A tyrosine, set between a glutamate and a second tyrosine on a helix, was the landmark of this site on a DinB family protein from Chitinophagaceae.

Target: MANVDYNRIPEYYHRYVRQVEDLDLEAALRSRRDAILPVLRTLPDQQWDFAYAAGKWTIKELVLHIIDAERIFAYRALRFSRQDSTPLPSFDENRFAEKSEAGRRSPSSLLRELETVLDSTDTLFEGFSAEQLNQEGVASNNPVYVRGIAYIICGHILHHVGILKERYLQPATA

Starting 66-residue minibinder: QRLTDEEIVDILHGDKELRAKLTPEQAQQVIEYYKKHPDFDQEQVVSYLEKYMTPEQRARLRALLR

Every structure here was modelled and every effect on binding computed, with nothing measured. Each round began from the best design so far, the working design.

Round 1 tried E6S/Q44Y/Y48F, on binder helices 1 and 4. The starting design could not be placed reliably, so the old contacts were unknown. On this prediction, the trio made binding stronger, and it was kept. Binder Tyr44 lay against target Tyr12 and Arg15, and Phe48 against target Glu11 and Tyr12, while Ser6 grazed target Ser90. Aromatic packing probably helped, but no single substitution could be credited.

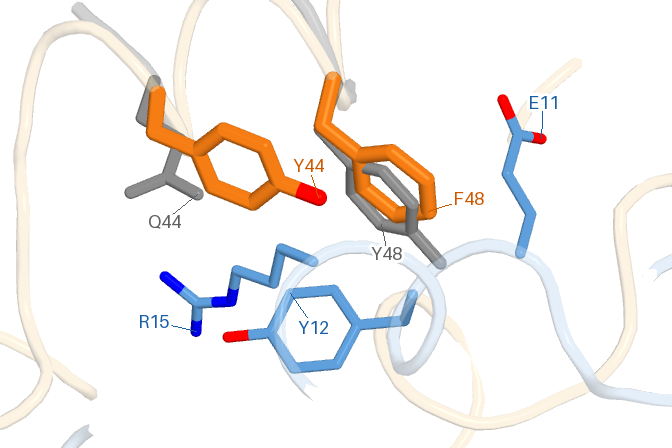
Y48F and Q44Y beside target Glu11, Tyr12 and Arg15, with old side chains gray, new ones orange and target residues blue. In every panel, a dashed line is a polar contact in that particular model; the discussion ignores those that don't recur across predictions.

Round 2's H13F replaced a helix 1 histidine that contacted target Tyr12 and Tyr13, hydrogen-bonding to the latter. With it, predicted binding improved, and it was carried forward. Phe13 kept both tyrosines as neighbours, and its backbone bonded to target Asn142. Binder Tyr33 also gained bonds to the target backbone, although some contacts elsewhere lapsed. A nonpolar ring seemed to suit this aromatic patch better.

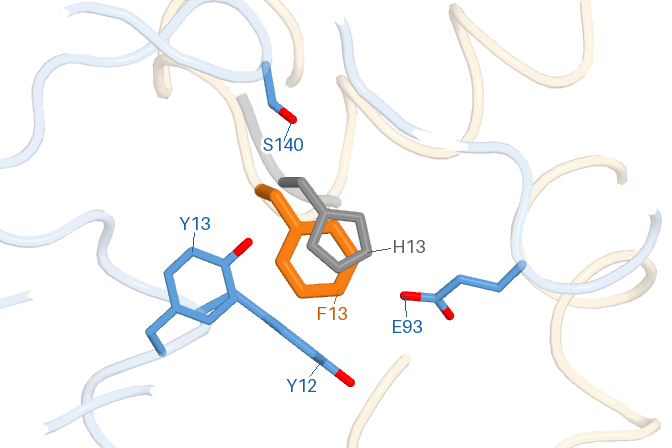
H13F with target Tyr12, Tyr13, Glu93 and Ser140.

In round 3, V9N changed a helix 1 valine resting on target Ser90. It lowered predicted affinity and was dropped. Asn9 only skimmed the target, and binder Tyr33 lost its contacts with target Asp92 and the backbone of Glu93 and Asn94. Valine's nonpolar packing may have helped seat that region.

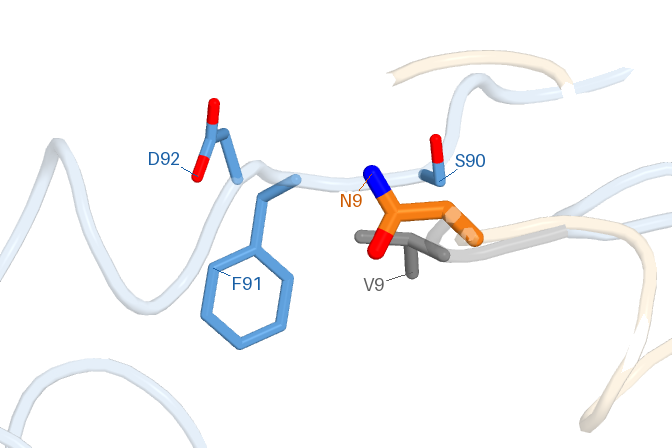
V9N with target Ser90, Phe91 and Asp92.

Round 4 tested D15Y, at a binder loop aspartate that brushed target Asn141 and Asn142. Binding was predicted to be far weaker, so aspartate stayed. No reliable complex emerged, leaving crowding by the larger ring as only a guess.

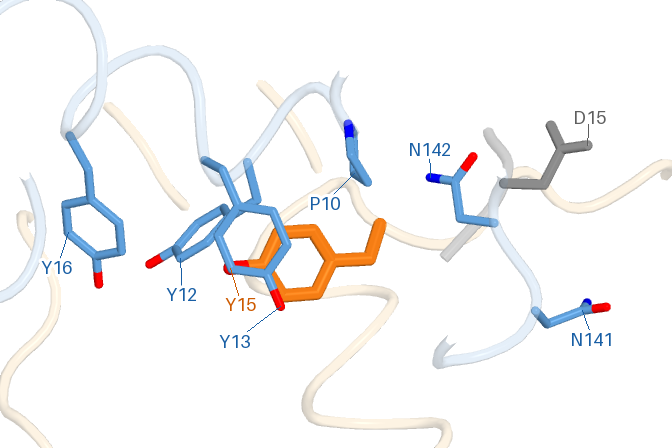
D15Y overlaid on the earlier pose, near target Tyr13, Asn141 and Asn142.

Round 5 made L18Q on helix 2, where leucine leaned on target Asn141. Computed binding held about steady, and leucine was retained. Gln18 hardly reached that asparagine, and binder Tyr52 lost a hydrogen bond to target Glu11, suggesting that neither contact was decisive.

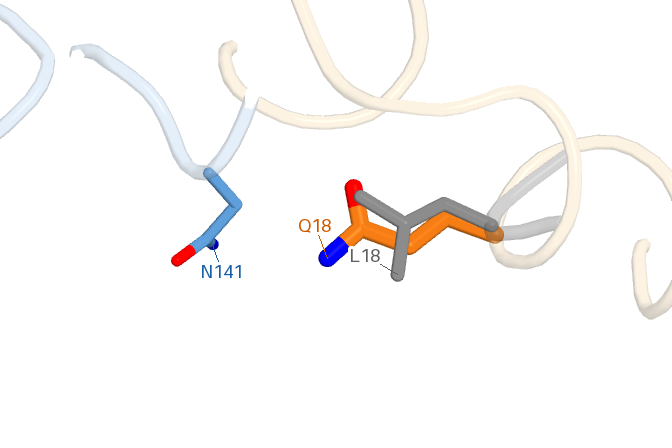
L18Q with target Asn141.

Round 6's D39L replaced a binder loop aspartate that formed a salt bridge with target Arg15, hydrogen-bonded to His159 and nestled against His159, His160 and Ile163. It lowered predicted affinity sharply and was discarded. The variant could not be placed with confidence. Leucine is similar in size but uncharged, so it probably left the polar partners unsatisfied.

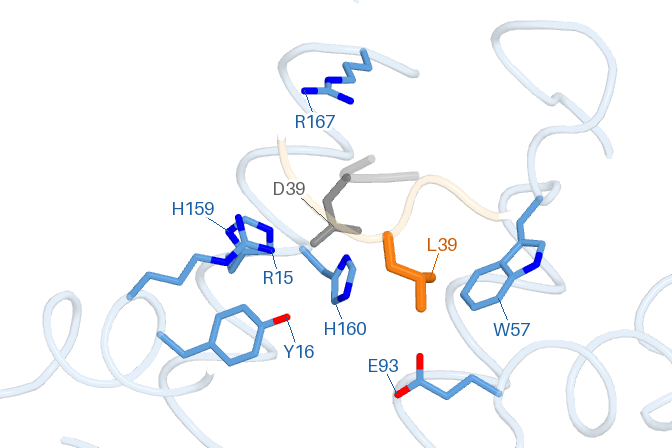
D39L overlaid on the earlier pose, near target Arg15, His159 and His160.

Round 7 tried V45L, at a helix 4 valine that scarcely met target Tyr12. The prediction was for stronger binding, and leucine joined the working design. Leu45 itself made no consistent target contact. Binder Phe13 gained packing with target Glu93 and binder Tyr34 a hydrogen bond to target Tyr12, while binder Tyr44 left that ring. The benefit may have been indirect, as the contacts did not clearly explain it.

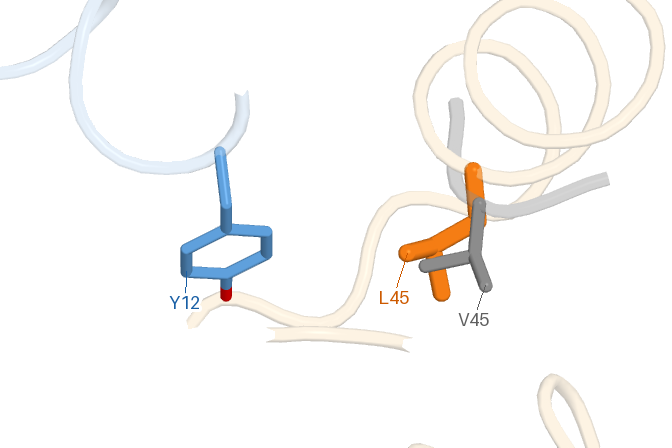
V45L with target Tyr12.

In round 8, D5N altered a helix 1 aspartate lying near the like charge of target Asp92. Modelled binding improved, and the substitution was kept. Asn5 lay against Asp92 and hydrogen-bonded to it, plausibly turning repulsion into attraction. Binder Tyr44 and Leu45 now both met target Tyr12, while the contacts gained in round 7 disappeared.

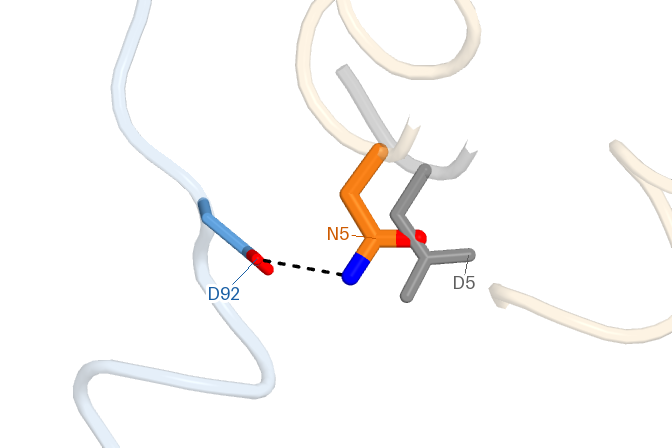
D5N with target Asp92.

Round 9's K36A trimmed a binder loop lysine that paired with target Glu98 and bonded backbone to backbone with target Trp57. It cut predicted affinity greatly and was rejected. Ala36 preserved the backbone bond, but the salt bridge vanished, as did another between binder Arg19 and target Glu11. The lost charge pairs were the likely cost.

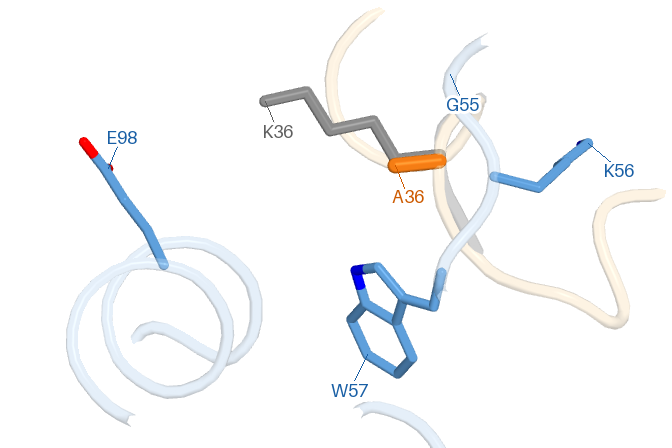
K36A with target Lys56, Trp57 and Glu98.

Round 10 tested N5R, at the binder asparagine now bonded to target Asp92. On this prediction, binding became far weaker, so asparagine stayed. Arginine might have been expected to pair with the acid, but no dependable pose emerged. Perhaps it was too long for the space.

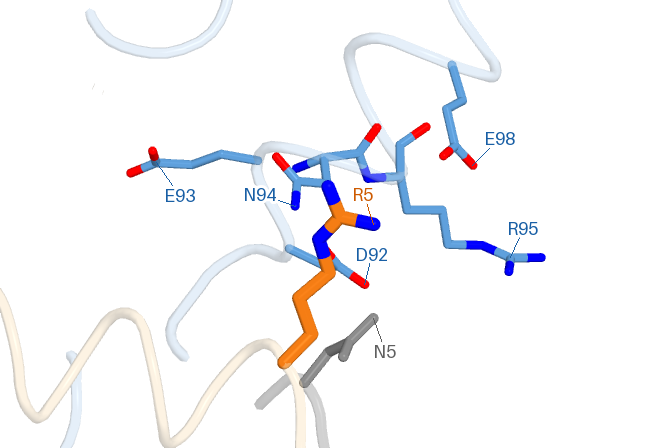
N5R overlaid on the earlier pose, near target Asp92, Glu93 and Arg95.

Round 11 made H37Y. This binder loop histidine sat against target Trp57 and Glu93, hydrogen-bonded to Asn94 and reached Lys56 through its own backbone. Predicted binding declined steeply, and histidine was retained. The variant's placement was uncertain, but the longer tyrosine probably could not reproduce that close polar fit.

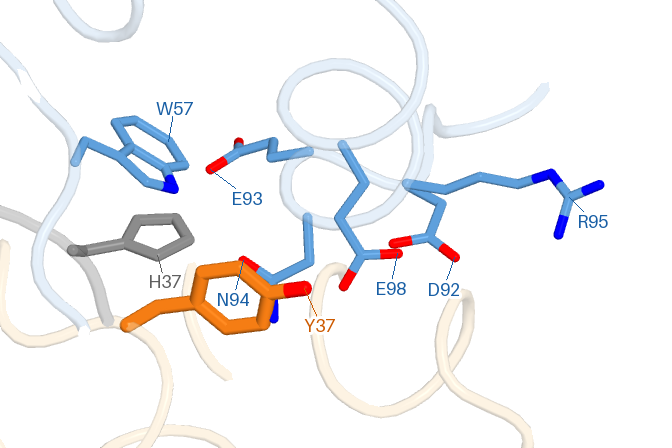
H37Y overlaid on the earlier pose, near target Trp57, Glu93 and Asn94.

Round 12's F48M removed the helix 4 ring covering target Glu11 and Tyr12. It lowered computed affinity greatly and was dropped. Met48 merely grazed Tyr12, and binder Leu12, Tyr44 and Leu45 all came off that target residue. New hydrogen bonds from binder Tyr34 did not compensate, which suggested that the phenylalanine organized the whole cluster.

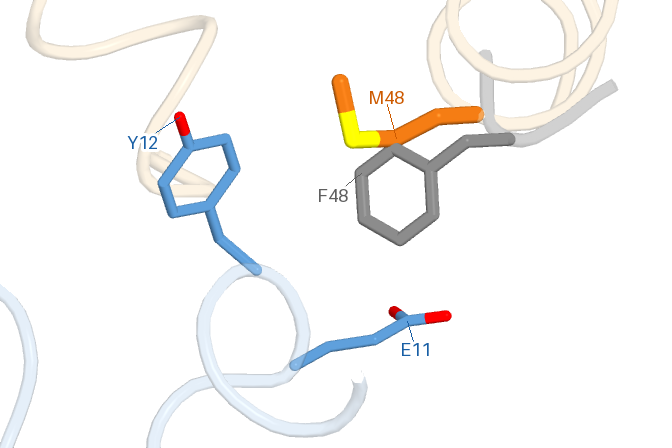
F48M with target Glu11 and Tyr12.

In round 13, D10N changed a helix 1 aspartate that hydrogen-bonded to target Ser90 and touched Ser140. Binding was predicted to be little different, and aspartate stayed. Asn10 made the same contacts, so the charge appeared dispensable.

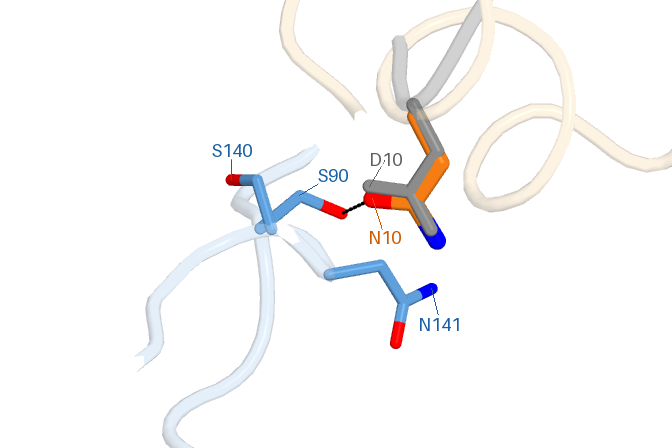
D10N with target Ser90, Ser140 and Asn141.

Round 14 combined V9M/D15N/D39M. The valine had rested on target Ser90, the first aspartate had brushed target Asn141 and Asn142, and the second had engaged target Arg15, His159, His160 and Ile163. Modelled binding declined sharply, and none was kept. Met9 still met Ser90, Asn15 skimmed Asn141, and Met39 lay among target Tyr12, Tyr16, His159 and His160 without aspartate's salt bridge or hydrogen bond. Binder Asp10, Gly14 and Arg19 also lost polar contacts. This echoed round 6, although the blame could not be assigned to one substitution.

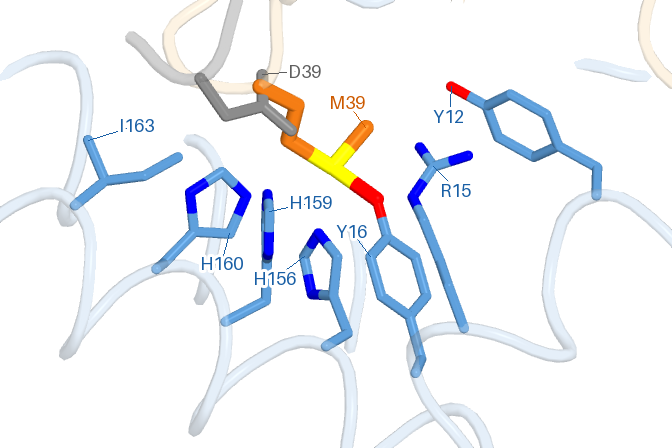
D39M with target Tyr12, Arg15, Tyr16, His159 and His160.

Round 15's Y33S shortened a helix 3 tyrosine that hydrogen-bonded to target Asp92 and the backbone of Glu93 and Asn94, and also leaned on Asn94. It reduced predicted affinity and was set aside. Ser33 kept only the bond from its own backbone to Asn94, its hydroxyl presumably falling short of the other partners.

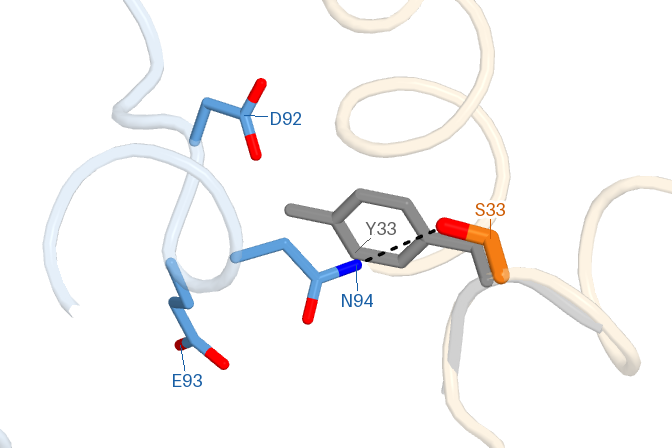
Y33S with target Asp92, Glu93 and Asn94.

Round 16 tried L45Y, at the helix 4 leucine lying against target Tyr12. The prediction was for weaker binding, so leucine remained. Tyr45 kept that packing and added a hydrogen bond to the same residue, so the contacts did not explain the decline.

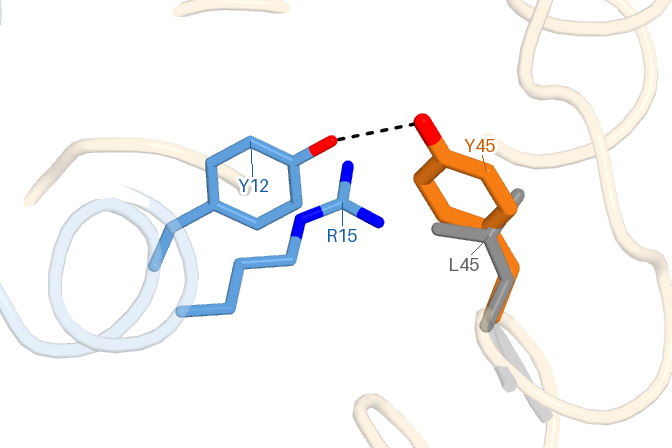
L45Y with target Tyr12 and Arg15.

In round 17, L12M replaced a helix 1 leucine that also touched target Tyr12. Computed binding stayed roughly level, and the working design was unchanged. Met12 made the same contact, suggesting that either nonpolar chain could serve.

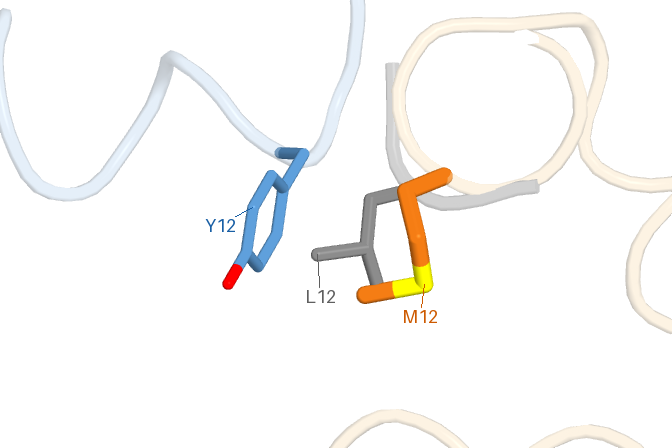
L12M with target Tyr12.

Round 18 combined D15F/L45G/F48I, changing the loop aspartate near target Asn141 and Asn142 and two helix 4 residues on target Tyr12. The set lowered predicted affinity greatly and was discarded. No trustworthy complex emerged. Added bulk in the loop, a helix-weakening glycine and the missing ring could each have contributed.

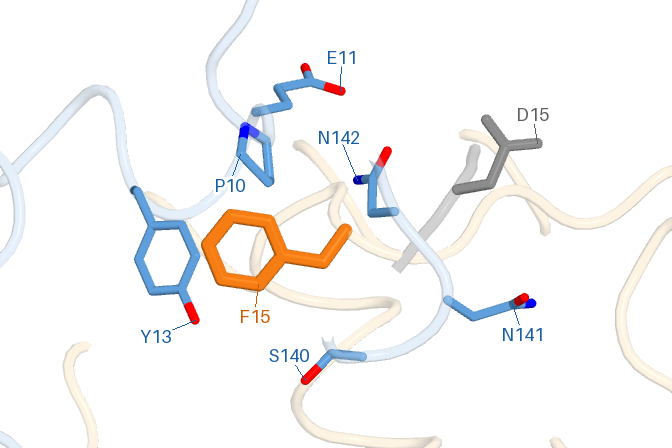
D15F overlaid on the earlier pose, near target Pro10, Asn141 and Asn142.

The best design overall was the one reached in round 8, carrying D5N/E6S/H13F/Q44Y/V45L/Y48F. It had a confidently modelled interface and was predicted to bind far better than the start.

Final sequence: QRLTNSEIVDILFGDKELRAKLTPEQAQQVIEYYKKHPDFDQEYLVSFLEKYMTPEQRARLRALLR

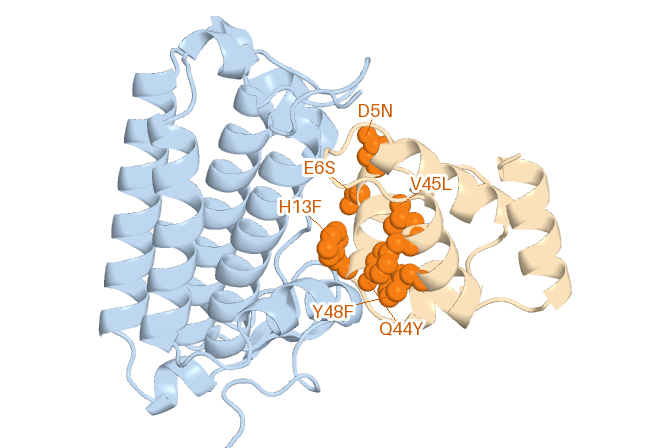
The final complex, with the target pale blue, the binder pale orange and side chains that differ from the start as orange spheres.

The predictions favored a nonpolar cluster around target Tyr12, with phenylalanine at binder positions 13 and 48, leucine at 45, and leucine or methionine at 12. Binder Tyr44 belonged to it too, though it was never tested alone. Elsewhere they favored closely matched polar groups: binder Asp39 at target Arg15 and His159, binder Lys36 at target Glu98, and binder His37 at target Trp57 and Asn94. Around target Asp92, they preferred a neutral asparagine at binder position 5 and tyrosine's reach at 33, with valine at 9 against nearby target Ser90. Binder positions 10 and 18 tolerated amides.

On the binder, the predictions argued against removing the charges at 36 and 39, against tyrosine at 15, 37 or 45, and against giving up the rings at 33 and 48. They also disfavored asparagine at 9, and either aspartate or arginine at 5.